# Fitting a minibinder to a cyclophilin-like domain

A tryptophan sits beside a proline on a loop of the target, a cyclophilin-like domain-containing protein from Bacillaceae. Our 87-residue helical minibinder faces this loop and the neighboring strands. Every structure and binding effect described here is computed, and none is measured.

Target: MENVKIKLTFNTEEVIVNMYDNSASRDFLAQLPLTVTLEDYIEKEKISILGEKLSVDTVTAESQSQRGDFAYYSPWGNIAIFYEGLADSTSDLIILGEIETGKETYESIQADFTVHILALF

Starting binder: GIVEQLRERNRELFREYEAKLNANRGSSKKEKRKIRDAFNRAQRKALSELYAAEKAAGGDELSLEEQKELYRIMKEEKEKMDELMAQ

Computed backbone of the complex, before any changes:
Amino acid sequence: MENVKIKLTFNTEEVIVNMYDNSASRDFLAQLPLTVTLEDYIEKEKISILGEKLSVDTVTAESQSQRGDFAYYSPWGNIAIFYEGLADSTSDLIILGEIETGKETYESIQADFTVHILALF
Amino acid sequence: GIVEQLRERNRELFREYEAKLNANRGSSKKEKRKIRDAFNRAQRKALSELYAAEKAAGGDELSLEEQKELYRIMKEEKEKMDELMAQ
């Protein structure tokens, strides 16, 4: 179970994420399957506010993100997938995983869109 | 609390960046985008500082209601800045 993956599906597209193993990622996996609406934020990331908080007590927050990071932002309680360089002043990010495939599928979408998220395996 | 502090900080930042955007009204889209991006960075930095101060004071994790309100404040001011940039 070291290489847990999740799949995000929307329209006819799929995004595959390799999940890291930490307290936040385990809490997120426990909420799956989810259907969420992703919205664009500042032309750098797609986000959705979660209905339940993730446990971050044992996870070191990051101050920077990269294209392809799948993260949780503690102050708002949202998941995020990044498609532009460093997110500005996002020092309370918890990296949950990294996108393996499908980064290009959501970068050009400006409107809100519905995503189905489920664990593989 | 952190919600009210963020409101005050965002009002201050908005006035500052509104002035910058007005001074650059005739500038290219790229130049205006730089001003908006700087505003977005300043907003996130302000929230990061307030969140760190809350944790240092021994506060508990934010409630879901606080998280939603912090996001609402940030999103509303960002949208107002986006509208100004489009003028």

That tryptophan is target Trp76. Each round swaps binder residues in the best design so far, called the reference.

## The tryptophan loop and its flanks

Round 1. Binder Arg36 pairs with target Glu43, Tyr51 rests on target Ser74, Pro75 and Asp92, Glu61 lies near target Asp57, and Leu64 touches target Lys53. What happens with isoleucine, phenylalanine, histidine and tyrosine in their respective places?

Prediction: Affinity is far lower, and the start remains the reference. No reliable pose emerges, so no single swap can be blamed.

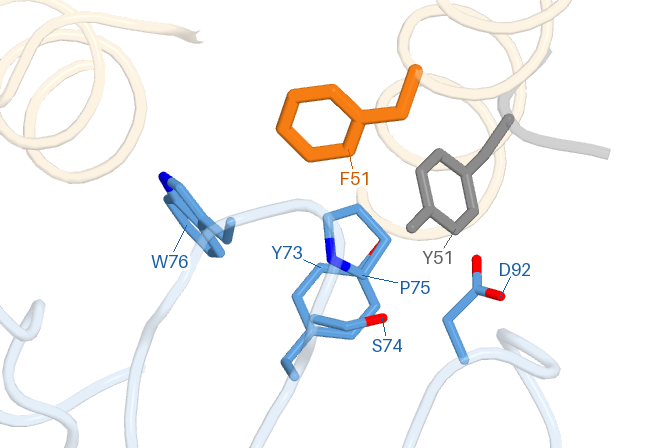
Phenylalanine in place of Tyr51 near target Ser74, Pro75 and Asp92, with the old side chain gray, the new orange and the target blue. The close-ups each come from a single predicted structure, whose polar contacts are dashed; the discussion ignores those that don't recur across predictions.

Round 2. On the binder's third helix, Met74 lies against target Trp76. How does glutamine fare in its place?

Prediction: It ranks higher and becomes the reference. Glutamine keeps the packing and hydrogen-bonds to Trp76, probably because its amide can accept a bond from the indole NH.

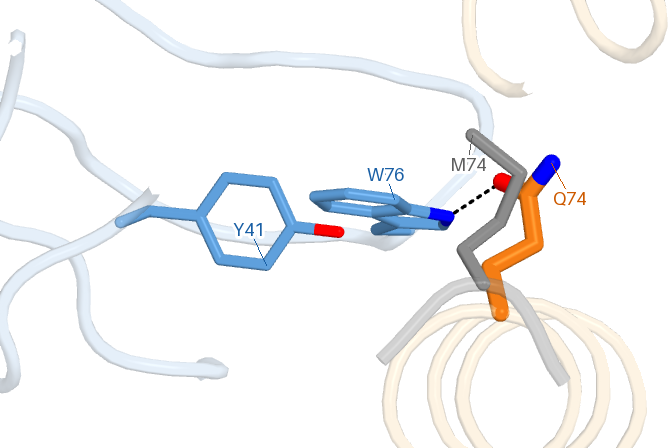
Glutamine in place of Met74, with target Tyr41 and Trp76.

Round 3. Binder Gln67 hydrogen-bonds to target Tyr72 and the Ser74 backbone while touching Pro75 and Trp76. What does arginine do in its place?

Prediction: The model expects worse binding, so Gln67 stays. Arginine bonds instead to the backbone of target Leu50 and Trp76, but its positive charge approaches Lys53, a plausible cost.

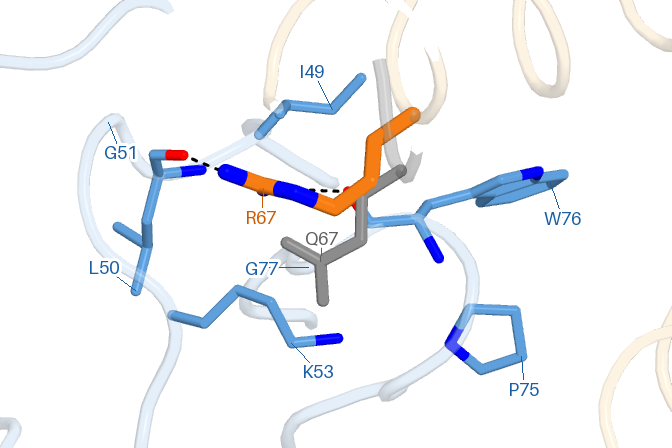
Arginine in place of Gln67, with target Leu50, Lys53 and Trp76.

Round 4. Binder Arg41 grazes target Asp88, Ser48 bonds to target Ser91, and Lys78 rests on target Tyr41 and Ile42. What if phenylalanine, histidine and asparagine respectively replace them, together with arginine in place of the loop-binding Gln67?

Prediction: The set is predicted to improve binding, and all four swaps carry forward. Phe41 covers target Asp88 and Ser89, His48 touches Thr90 and bonds to Asp92, and Asn78 bonds to target Tyr41. Arg67 now also reaches the target's Gly51 backbone, without the earlier charge conflict. Since it ranked lower alone, its company seems to matter, though no swap can claim the gain.

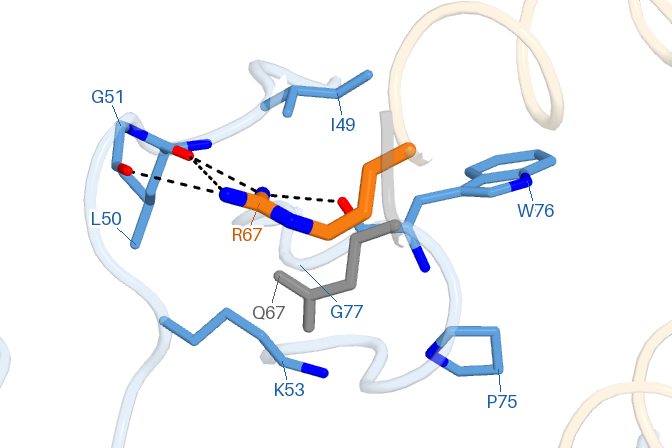
Arginine in place of Gln67, with target Leu50, Gly51, Lys53 and Trp76.

Round 5. Binder Leu64 touches target Gly51, and Tyr71 bonds to target Glu39 amid Tyr41, Ile47, Ile49 and Trp76. Binder Gln74 now simply rests on Trp76, and Asn78 bonds to target Tyr41. How do serine, threonine, arginine and glutamate fare in their respective places?

Prediction: This design is much less likely to bind, by the model, and is dropped. Its pose is uncertain. Threonine may be too short to fill the tyrosine's space, but that swap is not isolated.

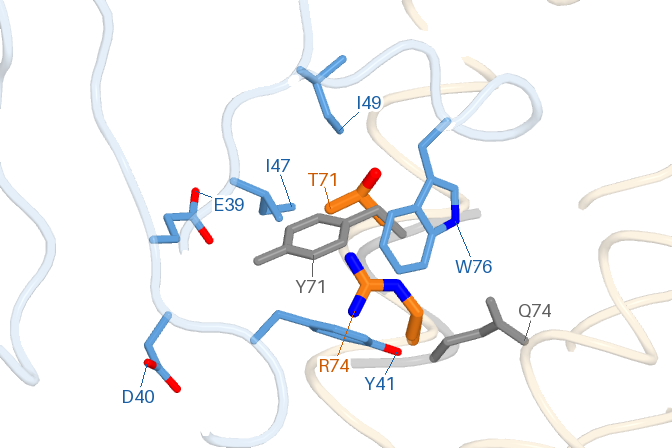
Threonine in place of Tyr71 and arginine in place of Gln74, overlaid on the reference pose near target Glu39, Tyr41 and Trp76.

Round 6. Binder Arg67 bonds to the backbone of target Leu50, Gly51 and Trp76. What about valine in its place?

Prediction: Affinity falls steeply, so arginine stays. The model finds no convincing pose, probably because valine's short side chain can neither reach nor hydrogen-bond to that backbone.

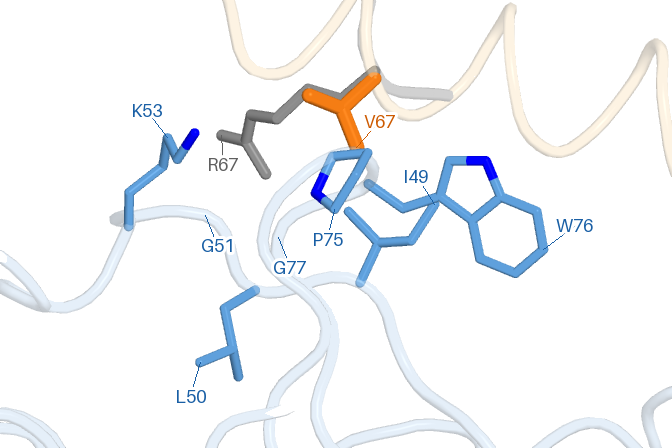
Valine in place of Arg67, overlaid on the reference pose near target Leu50, Gly51 and Trp76.

## Around the second helix and beyond

Round 7. Binder Asn40 brushes target Ile42. What changes with aspartate in its place?

Prediction: The ranking holds level, and the reference stands. Aspartate rests on Ile42 and binder Asp37 pairs with target Lys44, without evident benefit.

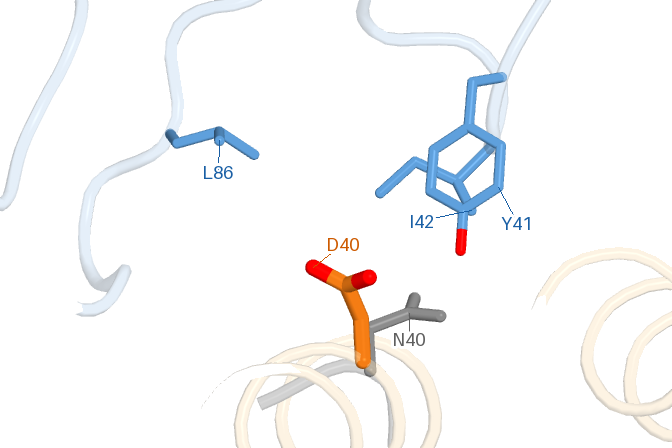
Aspartate in place of Asn40, with target Tyr41, Ile42 and Leu86.

Round 8. Binder Phe41 covers target Asp88 and Ser89, while Arg44 touches target Leu86 and Ser89 and bonds to the Asp88 backbone. Binder Glu61 touches target Lys53, and Lys75 pairs with target Glu39. What follows from tyrosine, phenylalanine, glutamine and arginine in their respective places?

Prediction: Affinity is about the same, and none is kept. Phe44 gives up the hydrogen bond but spreads onto target Tyr41, Ile42 and Tyr73, while Arg75 preserves the salt bridge. Gains and losses may cancel.

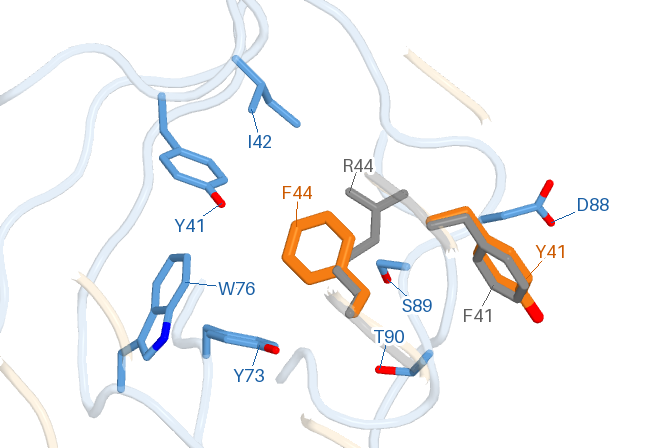
Phenylalanine in place of Arg44 and tyrosine in place of Phe41, with target Tyr41, Ile42, Tyr73 and Asp88.

Round 9. Glu18, on the binder's first helix, has no lasting target contact. What does lysine do in its place?

Prediction: Binding looks unchanged to the model, so the reference stays. Lysine makes no steady contact either, which likely explains why reversing the charge matters little.

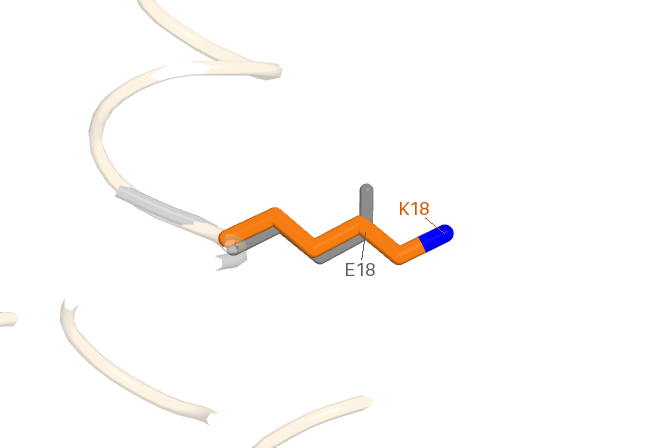
Lysine in place of Glu18, with no target residue close enough to draw.

## The third helix and its neighbors

Round 10. Binder Asp37 grazes target Lys44, Leu47 lies on target Tyr73, Pro75 and Trp76, Leu70 skims the latter two, and Tyr71 lies between target Glu39 and Trp76. What if leucine, threonine, phenylalanine and glutamine respectively replace them?

Prediction: The variant ranks far lower and is discarded. It has no dependable pose; thinning the nonpolar cover around Trp76 is one possible cause.

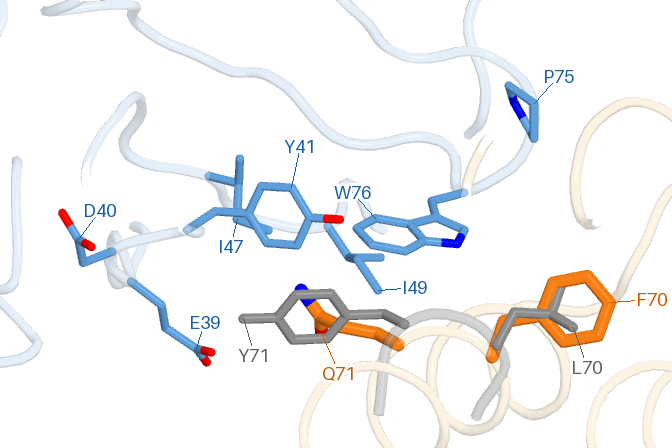
Glutamine in place of Tyr71 and phenylalanine in place of Leu70, with target Glu39, Pro75 and Trp76.

Round 11. Besides bonding to backbone, binder Arg67 lies along target Lys53 and Trp76. How does methionine fare in its place?

Prediction: It is predicted to impair binding severely, so arginine remains. Methionine still touches both residues but loses the backbone hydrogen bonds, suggesting that length and packing alone are insufficient.

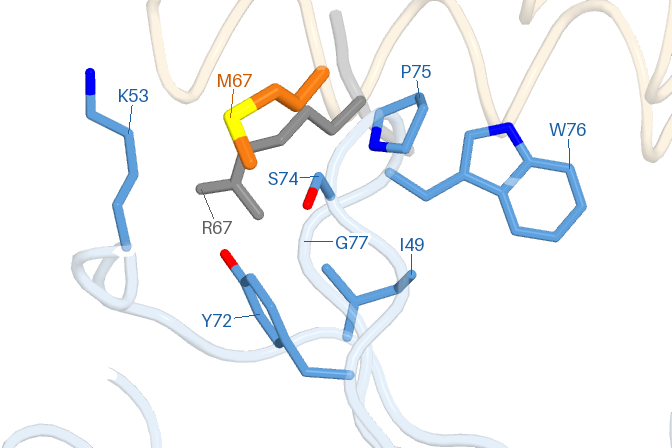
Methionine in place of Arg67, with target Lys53, Pro75 and Trp76.

Round 12. Binder Arg36 skims target Ile42, Leu70 grazes the tryptophan loop, Tyr71 bonds to target Glu39, and Gln74 touches target Trp76. What of glycine, phenylalanine, aspartate and arginine in their respective places?

Prediction: Much worse binding is expected, and the reference stands. No trustworthy pose appears. Aspartate might repel Glu39 and glycine might loosen the helix, but their effects cannot be separated.

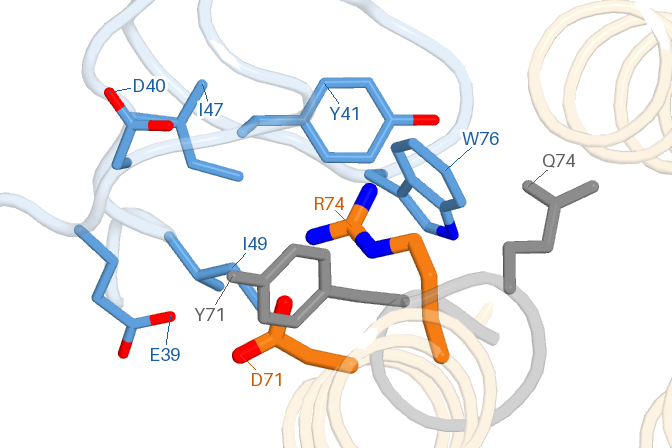
Aspartate in place of Tyr71 and arginine in place of Gln74, with target Glu39, Tyr41 and Trp76.

Round 13. Binder Tyr51 bonds to target Lys53, Leu64 touches target Gly51, and Arg67 and Gln74 both meet target Trp76. What happens with histidine, phenylalanine, valine and arginine in their respective places?

Prediction: Affinity is much lower, and the swaps are dropped. The binder shifts to another surface, with Phe64 on target Glu2, Val4 and Phe121, and Val67 on target Arg26 and Leu29. Valine alone was already very costly in round 6, so it probably contributes.

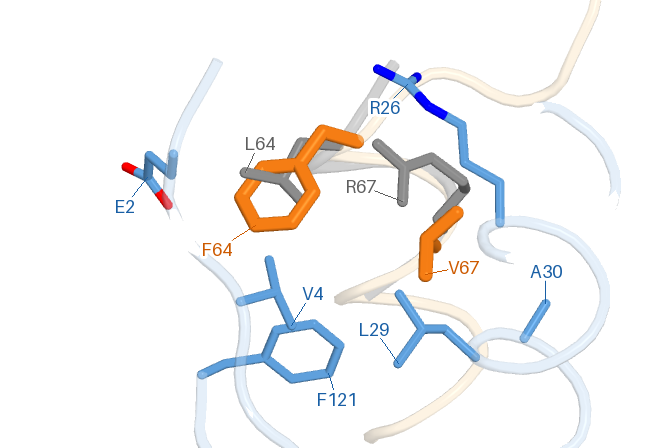
Valine in place of Arg67 and phenylalanine in place of Leu64, with the two binders overlaid near target Val4, Arg26, Leu29 and Phe121.

## Side chains around the rim

Round 14. Binder Phe41 covers target Asp88 and Ser89. What about tyrosine alone in its place?

Prediction: The two rank alike, and phenylalanine stays. Tyrosine keeps the Asp88 contact, and its hydroxyl appears to add nothing.

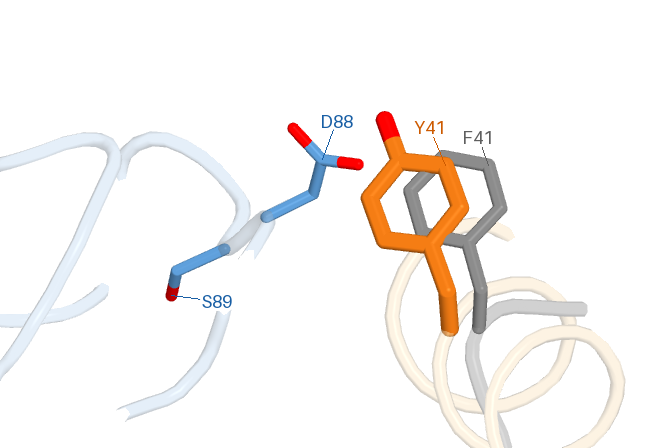
Tyrosine in place of Phe41, with target Asp88 and Ser89.

Round 15. Binder Asn40 brushes target Ile42, Arg44 bonds to target Asp88's backbone, Leu62 grazes target Pro75, and Arg67 bonds to backbone around target Trp76. How do tryptophan, leucine, methionine and leucine fare in their respective places?

Prediction: The model finds binding far less likely, so the reference holds. The pose is unresolved. Leucine at 67 lacks side-chain hydrogen-bond donors, like valine and methionine, although the other swaps may contribute.

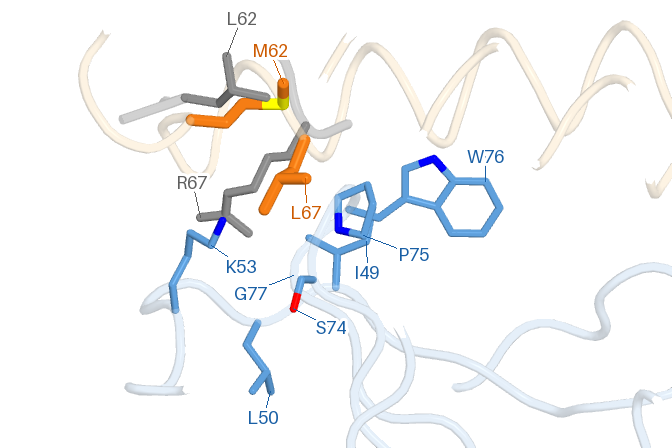
Leucine in place of Arg67 and methionine in place of Leu62, overlaid on the reference pose near target Leu50, Pro75 and Trp76.

Round 16. Binder Lys68 leans on target Ile49. What does tyrosine do in its place?

Prediction: Affinity stays level, and lysine is retained. The ring touches the same isoleucine, apparently serving no better than lysine's hydrocarbon stem.

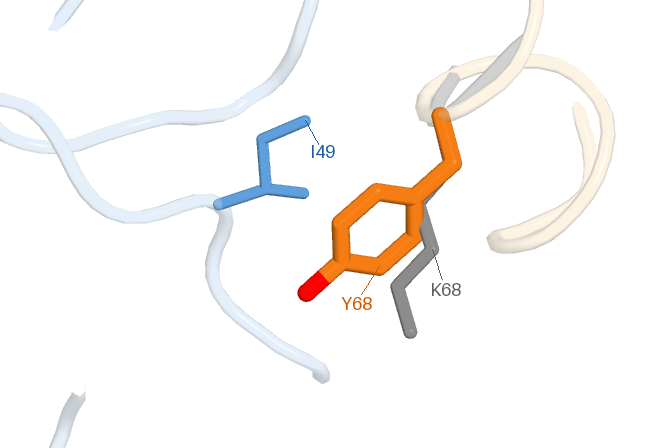
Tyrosine in place of Lys68, with target Ile49.

Round 17. Glu69, on the binder's third helix, has no lasting target contact. What changes with alanine in its place?

Prediction: It is predicted to bind better and becomes the reference. Alanine makes no steady contact either, though binder Arg36 and Glu61 gain salt bridges to target Glu43 and Lys53, respectively. Alanine may steady the helix, but its own contacts do not explain the gain.

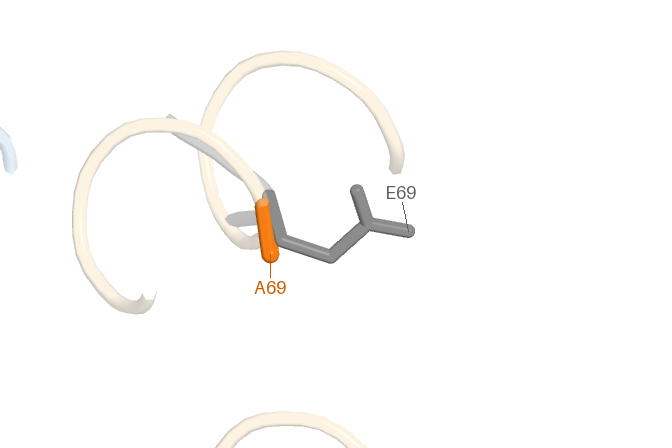
Alanine in place of Glu69, with no target residue close enough to draw.

## What this target wants

The best design carries the swaps from rounds 2, 4 and 17. It ranks far higher than the start, with a confidently modelled interface.

Final binder: GIVEQLRERNRELFREYEAKLNANRGSSKKEKRKIRDAFNFAQRKALHELYAAEKAAGGDELSLEERKALYRIQKEENEKMDELMAQ

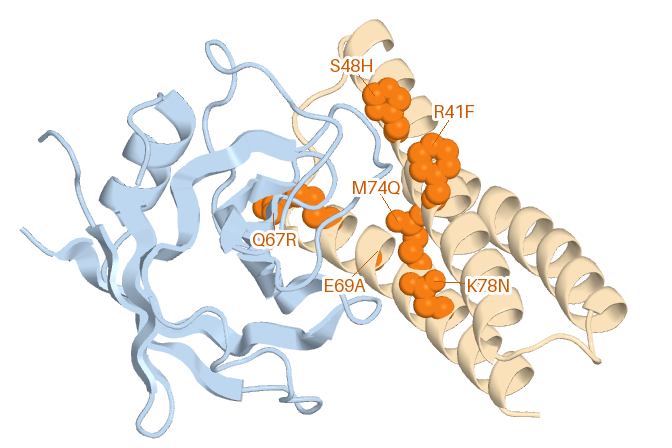
The final complex, with the target pale blue, the binder pale orange and the changed side chains as orange spheres.

The predictions favor surrounding target Trp76 with both packing and hydrogen bonds. Binder position 67 wants a long side chain that donates hydrogen bonds to the target backbone: glutamine ranks higher in the earlier setting, while arginine serves alongside Phe41, His48 and Asn78. At 74, glutamine is favored over methionine.

Binder Leu47 and Tyr51 cover the tryptophan loop, and Tyr71 combines a broad ring with a bond to target Glu39. They look worth keeping, although they were only changed in groups. At the edges, the favored design has an aromatic ring at 41, positive charges facing target Glu43 and Glu45, and alanine at 69. Binder positions 18, 40 and 68 tolerate the swaps tried singly.

The predictions argue most clearly against nonpolar side chains at 67 and, more tentatively, against shrinking Tyr71 or putting arginine at 74.